# Shaping a minibinder against a bacterial strand surface

The binder covers a patch of β-strands and adjoining loops on its target, a bacterial gamma-butyrobetaine hydroxylase-like N-terminal domain-containing protein. The patch mixes hydrophobic, small polar and acidic side chains.

Target sequence: MKSIMLFESELAIDWGANKTTTISYVRLRELCPCAMCSGETDALGNTYGGKKETPKKNLIITQYKGVGHYGLQFFFSDGHKDGIYTFELLKTL

Starting binder, 92 residues: SNMILRLAPDVRMKAQQSDYVLLIKAYAIRMARKEVERMGLSRRNRRRGERLIERIERTFERAQRASGEEMMRFIDEATDIMRELNRVIENN

Predicted starting complex, target first:
Amino acid sequence: MKSIMLFESELAIDWGANKTTTISYVRLRELCPCAMCSGETDALGNTYGGKKETPKKNLIITQYKGVGHYGLQFFFSDGHKDGIYTFELLKTL
Amino acid sequence: SNMILRLAPDVRMKAQQSDYVLLIKAYAIRMARKEVERMGLSRRNRRRGERLIERIERTFERAQRASGEEMMRFIDEATDIMRELNRVIENN
């Protein structure tokens, strides 16, 4: 990840080589990969738990942190911060 | 709400804070295309909107190759075209 910029309701990421990700905070929140939102998948492909919630339209990201050298943790205005978004995931968005 | 009306000042504000024109362009083009698709424009006004988006993109590309006052002059040109796009949408 070369850089990230936060706009009013969306973020944009530069991956280099003219590759960018742009995504709304609401959509990013909907796609949160944490166990609370997505559940856990075992080695057989079975997924347990997880709860998809519809975020409010005025949702924003209040801060973000790098995690290792492989992802970002986002802190949402609804208090949710449990998701670690890998760079591989973010590139597909 | 009128998302395209807010786009021009948001872009200008971000450009005053950062010279990262690639990301500002990516954001602006995404938002403009979303609005044209959402608004159900007539065939004529959709074509006008798409041509304006192409002009916005080319103007950002010139801003990417510039710096300082010249970069901001191209950013201002792009935001003027965004306001033109808003008028096409409003008058549909």
């Amino acid at each position: 990840m070369k850089s990230i910029m936060l706009f009013e309701s969306e973020l944009a990421i530069d991956w280099g080589a003219n590759k960018t990700t742009t995504i709304s905070y609401v959509r990013l929140r909907e796609l949160c990969p944490c166990a609370m939102c997505s559940g856990e998948t075992d080695a057989l492909g079975n997924t347990y738990g997880g709860k998809k919630e519809t975020p409010k339209k005025n949702l924003i990201i209040t801060q973000y942190k790098g995690v290792g050298h492989y992802g970002l943790q986002f802190f949402f205005s609804d208090g949710h911060k449990d998701g670690i978004y890998t760079f591989e995931l973010l590139k597909t968005l | 709400s009128n998302m395209i009306l807010r786009l021009a000042p948001d872009v200008r504000m971000k450009a005053q804070q950062s010279d990262y024109v690639l990301l500002i362009k990516a954001y602006a083009i995404r938002m403009a295309r979303k609005e044209v698709e959402r608004m159900g424009l007539s065939r004529r006004n959709r074509r006008r909107g798409e041509r304006l988006i192409e002009r916005i993109e080319r103007t950002f590309e010139r801003a990417q190759r510039a710096s300082g006052e010249e970069m901001m002059r191209f950013i201002d040109e792009a935001t003027d075209i965004m306001r033109e796009l808003n008028r096409v949408i409003e008058n549909n």

All structures and binding outcomes here are computed from models of the complex, not measured. Each mutant is made from the current lead, the best design so far, and compared with it. Target residues are marked as such; all others belong to the binder.

## 1. Y20N/R30K

Is Y20N/R30K likely to hurt the interaction with the target?

Prediction: No, it should help greatly. Loop residue Y20 rests against target S3 and D14 and hydrogen-bonds to the latter; the smaller N20 hydrogen-bonds to both. On helix 2, K30 keeps arginine's salt bridge to target E10 and adds a hydrogen bond to the backbone of target T22, while K34 loses its bridge to target E10. The new bonds may explain the gain, but the substitutions cannot be separated here. Both carry forward.

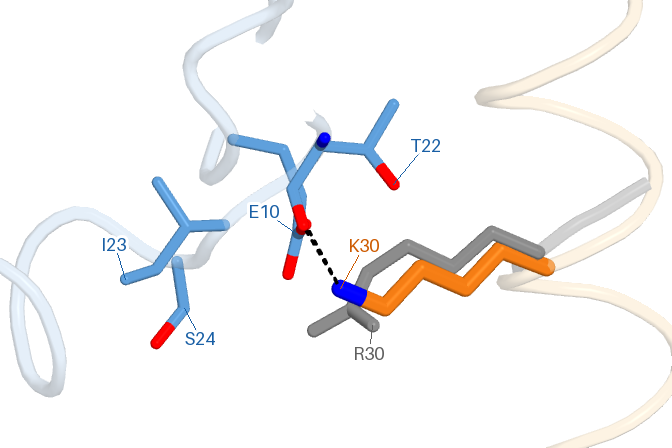
R30K beside target E10, T22, I23 and S24, with the old side chain gray, the new one orange and target residues blue. In every panel, a dashed line is a polar contact in that particular model; only those that persist from model to model count as bonds in the text.

## 2. L22M

Does L22M weaken or strengthen the association with the target?

Prediction: It weakens it. L22, on helix 2, lies against target N18 and T20, whereas methionine meets target D14 and T20. Despite a few new contacts elsewhere, K14 loses touch with target M5. Branched leucine may fit here better than a flexible chain.

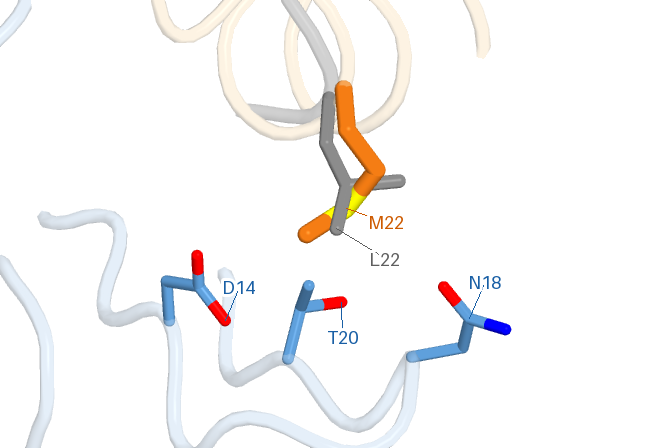
L22M with target D14, N18 and T20.

## 3. Y27H

Does Y27H undermine what the current lead already does well?

Prediction: No, it builds on it. Histidine preserves this helix 2 position's packing against target F7 and E10 and adds a hydrogen bond to that glutamate. K30 also gains a hydrogen bond to target T22. The smaller ring probably places a donor where the carboxylate can use it. Y27H joins the lead.

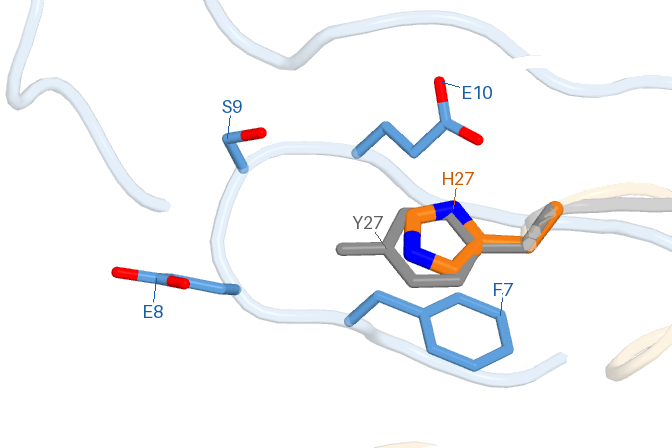
Y27H with target F7, E8, S9 and E10.

## 4. M13R

Is the M13R mutant a stronger or weaker binder than the current lead?

Prediction: Neither; it is about on par. At this helix 1 position, neither methionine nor arginine makes lasting contact with the target, so the added charge apparently finds no partner. M13 stays.

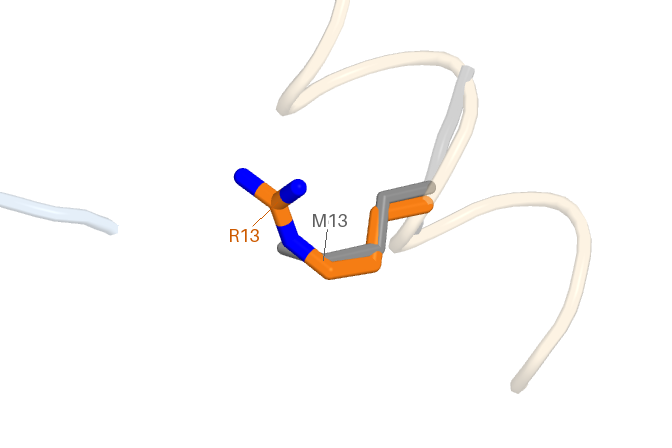
M13R, with no target residue near enough to draw.

## 5. D10W/N20H

Does D10W/N20H strengthen or weaken the complex?

Prediction: It weakens it greatly. D10, on helix 1, only grazes target F7 and E8, while tryptophan settles against both. H20 keeps the loop's hydrogen bonds to target S3 and D14 and adds packing against the latter. These contacts do not explain the decline, and neither larger side chain can be blamed alone.

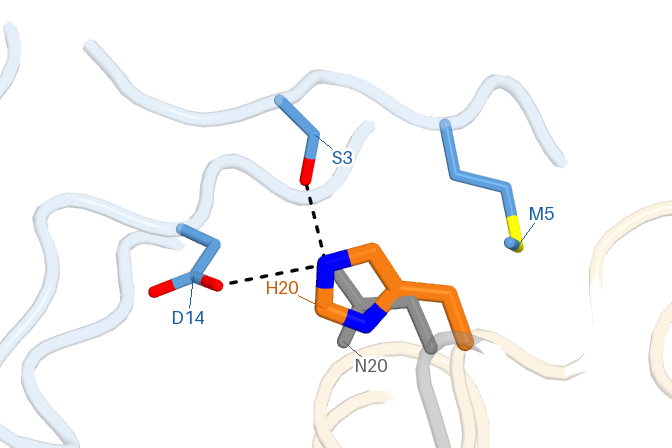
N20H with target S3, M5 and D14.

## 6. K14Q

Is binding lost with K14Q?

Prediction: Yes, binding declines. K14, on helix 1, lies along target M5 and F7 and hydrogen-bonds to the backbone of target L6. Glutamine retains the packing but drops the bond, plausibly because it lacks lysine's reach.

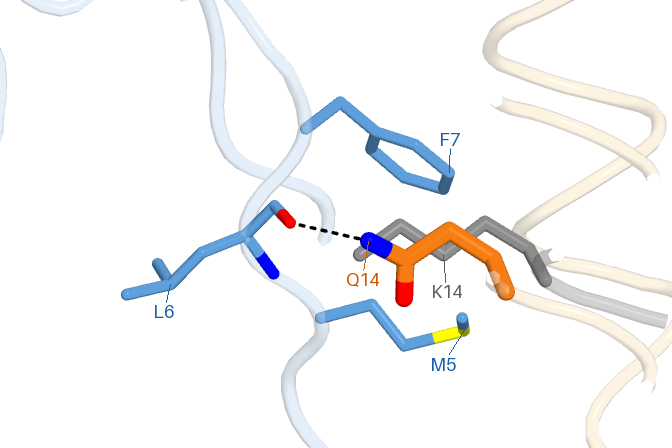
K14Q with target M5, L6 and F7.

## 7. R6K/K30L

Would you expect R6K/K30L to hurt the interaction?

Prediction: Yes, it likely hurts it badly. R6, on helix 1, forms a salt bridge with target E8, but K6 holds no stable contact. L30 touches target T22, yet cannot reproduce lysine's hydrogen bonds there or its salt bridge to target E10. Losing both charge pairs is a likely cause, though each substitution's share is unknown.

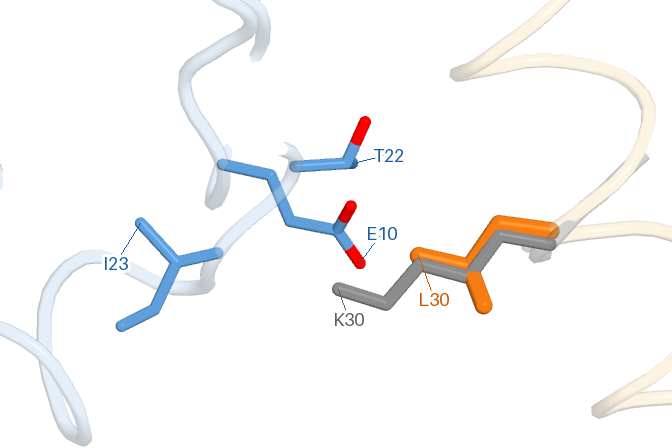
K30L with target E10, T22 and I23.

## 8. L22K

Does the L22K mutant associate more weakly or more strongly with the target?

Prediction: More weakly. Lysine trades leucine's contacts with target N18 and T20 for a salt bridge to target D14. Meanwhile, N20 loses its hydrogen bond to that aspartate, and L23 loses contact with target T20. The new charge pair seems to displace more useful interactions.

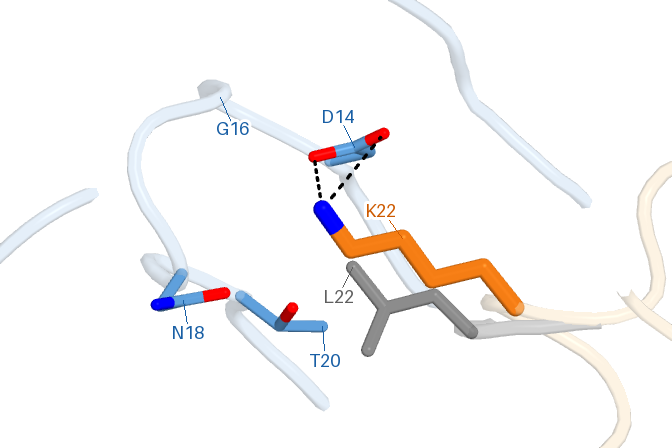
L22K with target D14, G16, N18 and T20.

## 9. N45S

Does N45S undercut the current lead's hold on the target?

Prediction: No, it keeps pace. Position 45 sits on helix 3, where neither asparagine nor serine consistently engages the target, which probably explains the tie. N45 stays.

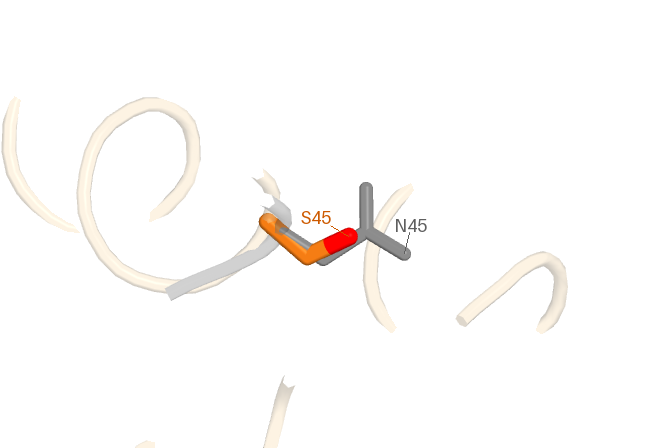
N45S, with no target residue within drawing range.

## 10. L23A

Does the L23A mutant bind more strongly or more weakly than the current lead?

Prediction: Far more weakly. From helix 2, L23 nestles among target I4, M5, A12, I13, D14 and T20. With alanine, the binder cannot be placed reliably, so its contacts are unknown. A methyl group is presumably too small to cover this patch across the strands.

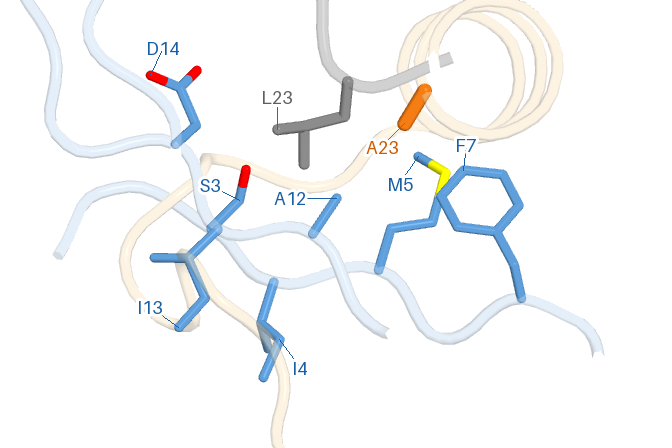
L23A laid onto the earlier design's pose, with target S3, I4, M5, F7, A12, I13 and D14.

## 11. L23N

Is the complex strengthened or weakened by L23N?

Prediction: It is severely weakened. Leucine's broad contact again gives way to an uncertain binding arrangement. Asparagine is close to leucine in size but polar, which suggests that the site needs hydrophobic character as well as volume.

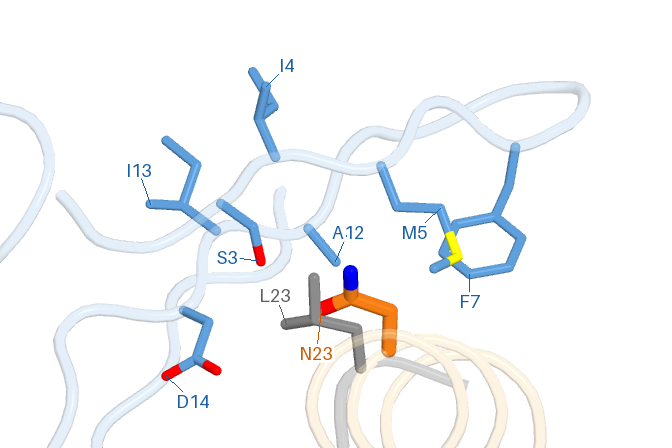
L23N overlaid on the earlier design's pose, with target S3, I4, M5, F7, A12, I13 and D14.

## 12. A26S

Does binding fall with A26S?

Prediction: Yes, sharply. Alanine and serine at this helix 2 position both just brush target T20 and T22, so contacts offer no explanation. Serine's lower helix propensity, or the cost of partly burying a hydroxyl, might contribute.

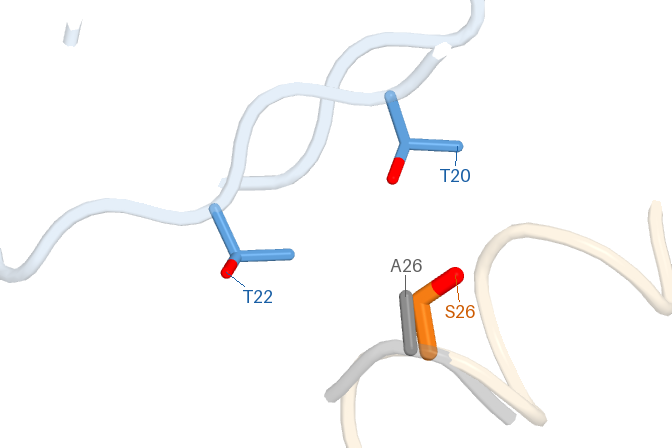
A26S with target T20 and T22.

## 13. K30R

Is restoring arginine with K30R likely to harm the interaction?

Prediction: Yes, it likely does. Arginine keeps the salt bridge to target E10 but loses lysine's hydrogen bonds to target T22. This mutant isolates position 30 and suggests that the shape of the charged tip matters along with the charge. K30 stays.

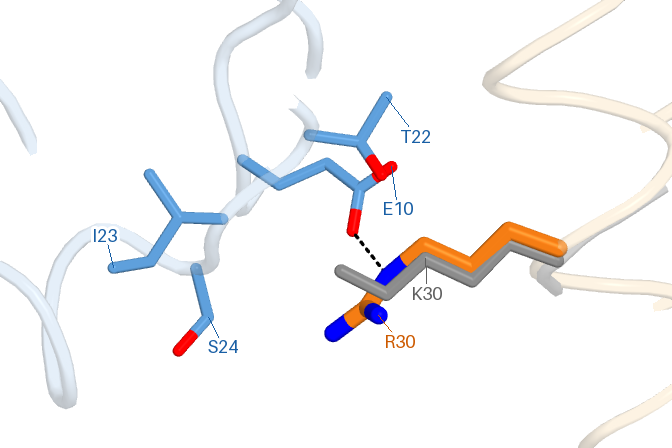
K30R with target E10, T22, I23 and S24.

## 14. L22S

Does L22S loosen or tighten the association?

Prediction: It loosens it greatly. Serine gives up leucine's packing against target N18 and T20 and scarcely reaches target D14. N20 also loses its bond to target D14, and L23 its contact with target T20. Leucine may therefore help position its neighbors.

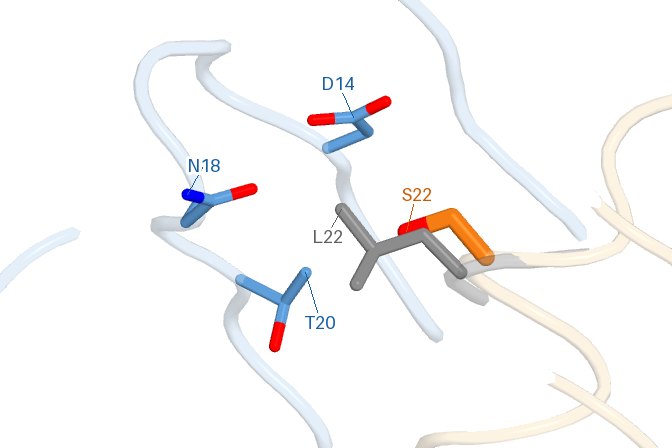
L22S with target D14, N18 and T20.

## 15. D10N

Does D10N undermine what the current lead achieves?

Prediction: No, it holds level. Aspartate skims target F7 and E8, and asparagine skims only the latter. Removing a negative charge near a glutamate brings no evident benefit, perhaps because the contact is so marginal. D10 stays.

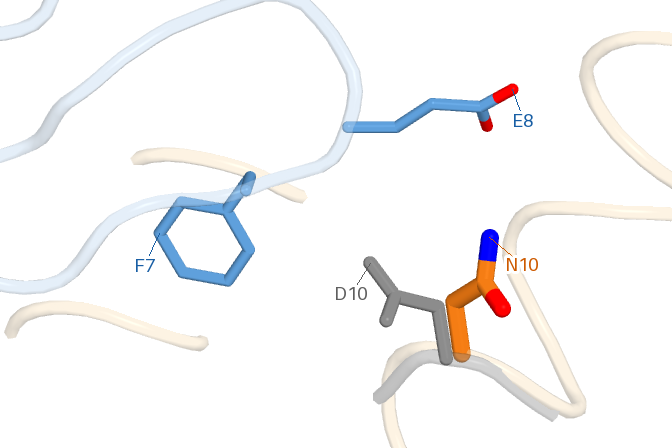
D10N with target F7 and E8.

## 16. A26V

Is the A26V mutant a stronger or weaker binder than the current lead?

Prediction: Stronger. Like alanine, valine makes only glancing contact with target T20 and T22, although R6 gains packing against target E8. The local contacts do not explain the gain. Together with A26S, it hints that nonpolar bulk suits the space beside these threonines. A26V joins the lead.

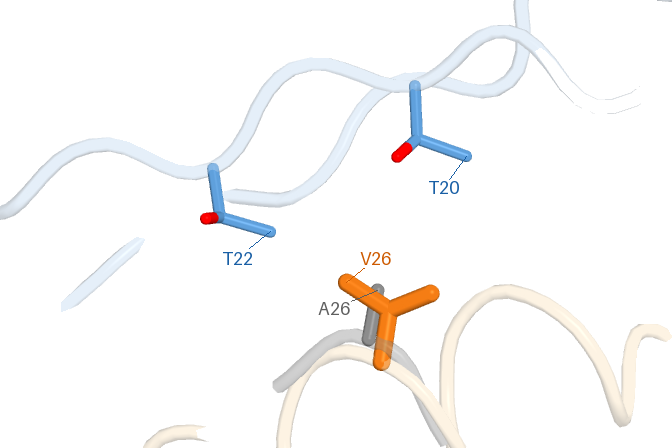
A26V with target T20 and T22.

## 17. L22Q/H27V

Does L22Q/H27V strengthen or weaken the complex?

Prediction: It weakens it greatly. Q22 loses leucine's contact with target T20 and finds no lasting replacement. V27 still meets target F7 but gives up histidine's packing and hydrogen bond with target E10. Either loss could contribute, and new contacts from D10 apparently do not compensate. Neither substitution is kept.

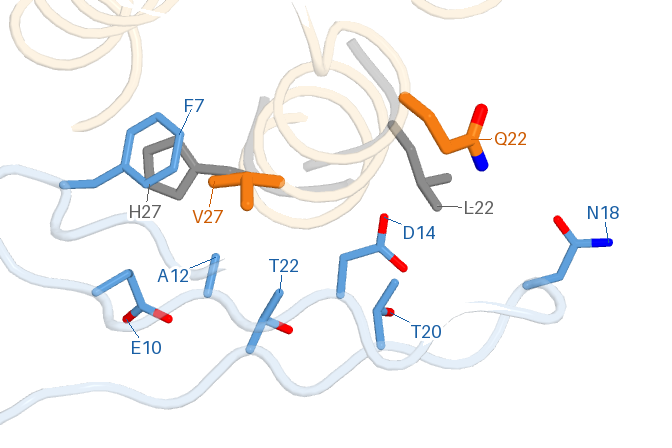
L22Q/H27V with target F7, E10, A12, D14, N18, T20 and T22.

## The resulting design

The best design overall is Y20N/A26V/Y27H/R30K. It is predicted to bind far better than the starting binder, and its interface is modelled with confidence.

Final sequence: SNMILRLAPDVRMKAQQSDNVLLIKVHAIKMARKEVERMGLSRRNRRRGERLIERIERTFERAQRASGEEMMRFIDEATDIMRELNRVIENN

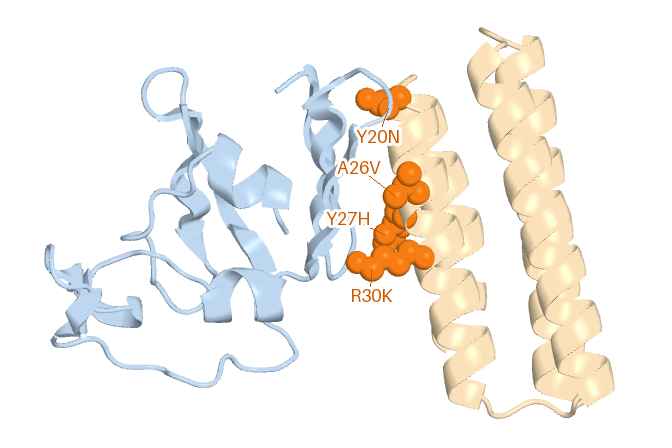
The whole final complex, with the target pale blue, the binder pale orange and side chains that differ from the start as orange spheres.

## What this target wants from a binder

The predictions favor a hydrophobic center on helix 2. L23 spans the strands around target M5 and A12, while L22 covers target T20 and fares better than methionine, lysine or serine. At position 26, valine is preferred to alanine, and serine does far worse.

Around that center, the models favor hydrogen-bond donors with suitable reach: K14 for the backbone of target L6, H27 for target E10, and K30 for target E10 and T22. N20 bonds to target S3 and D14, and R6 pairs with target E8, though neither position is tested alone.

The predictions argue against small or polar residues at 22 and 23, and against trading away the hydrogen bonds of K14 or K30. They show no benefit from the substitutions at 13 and 45, which lack steady target contact. Even a new salt bridge can accompany weaker predicted binding when existing contacts are lost with it.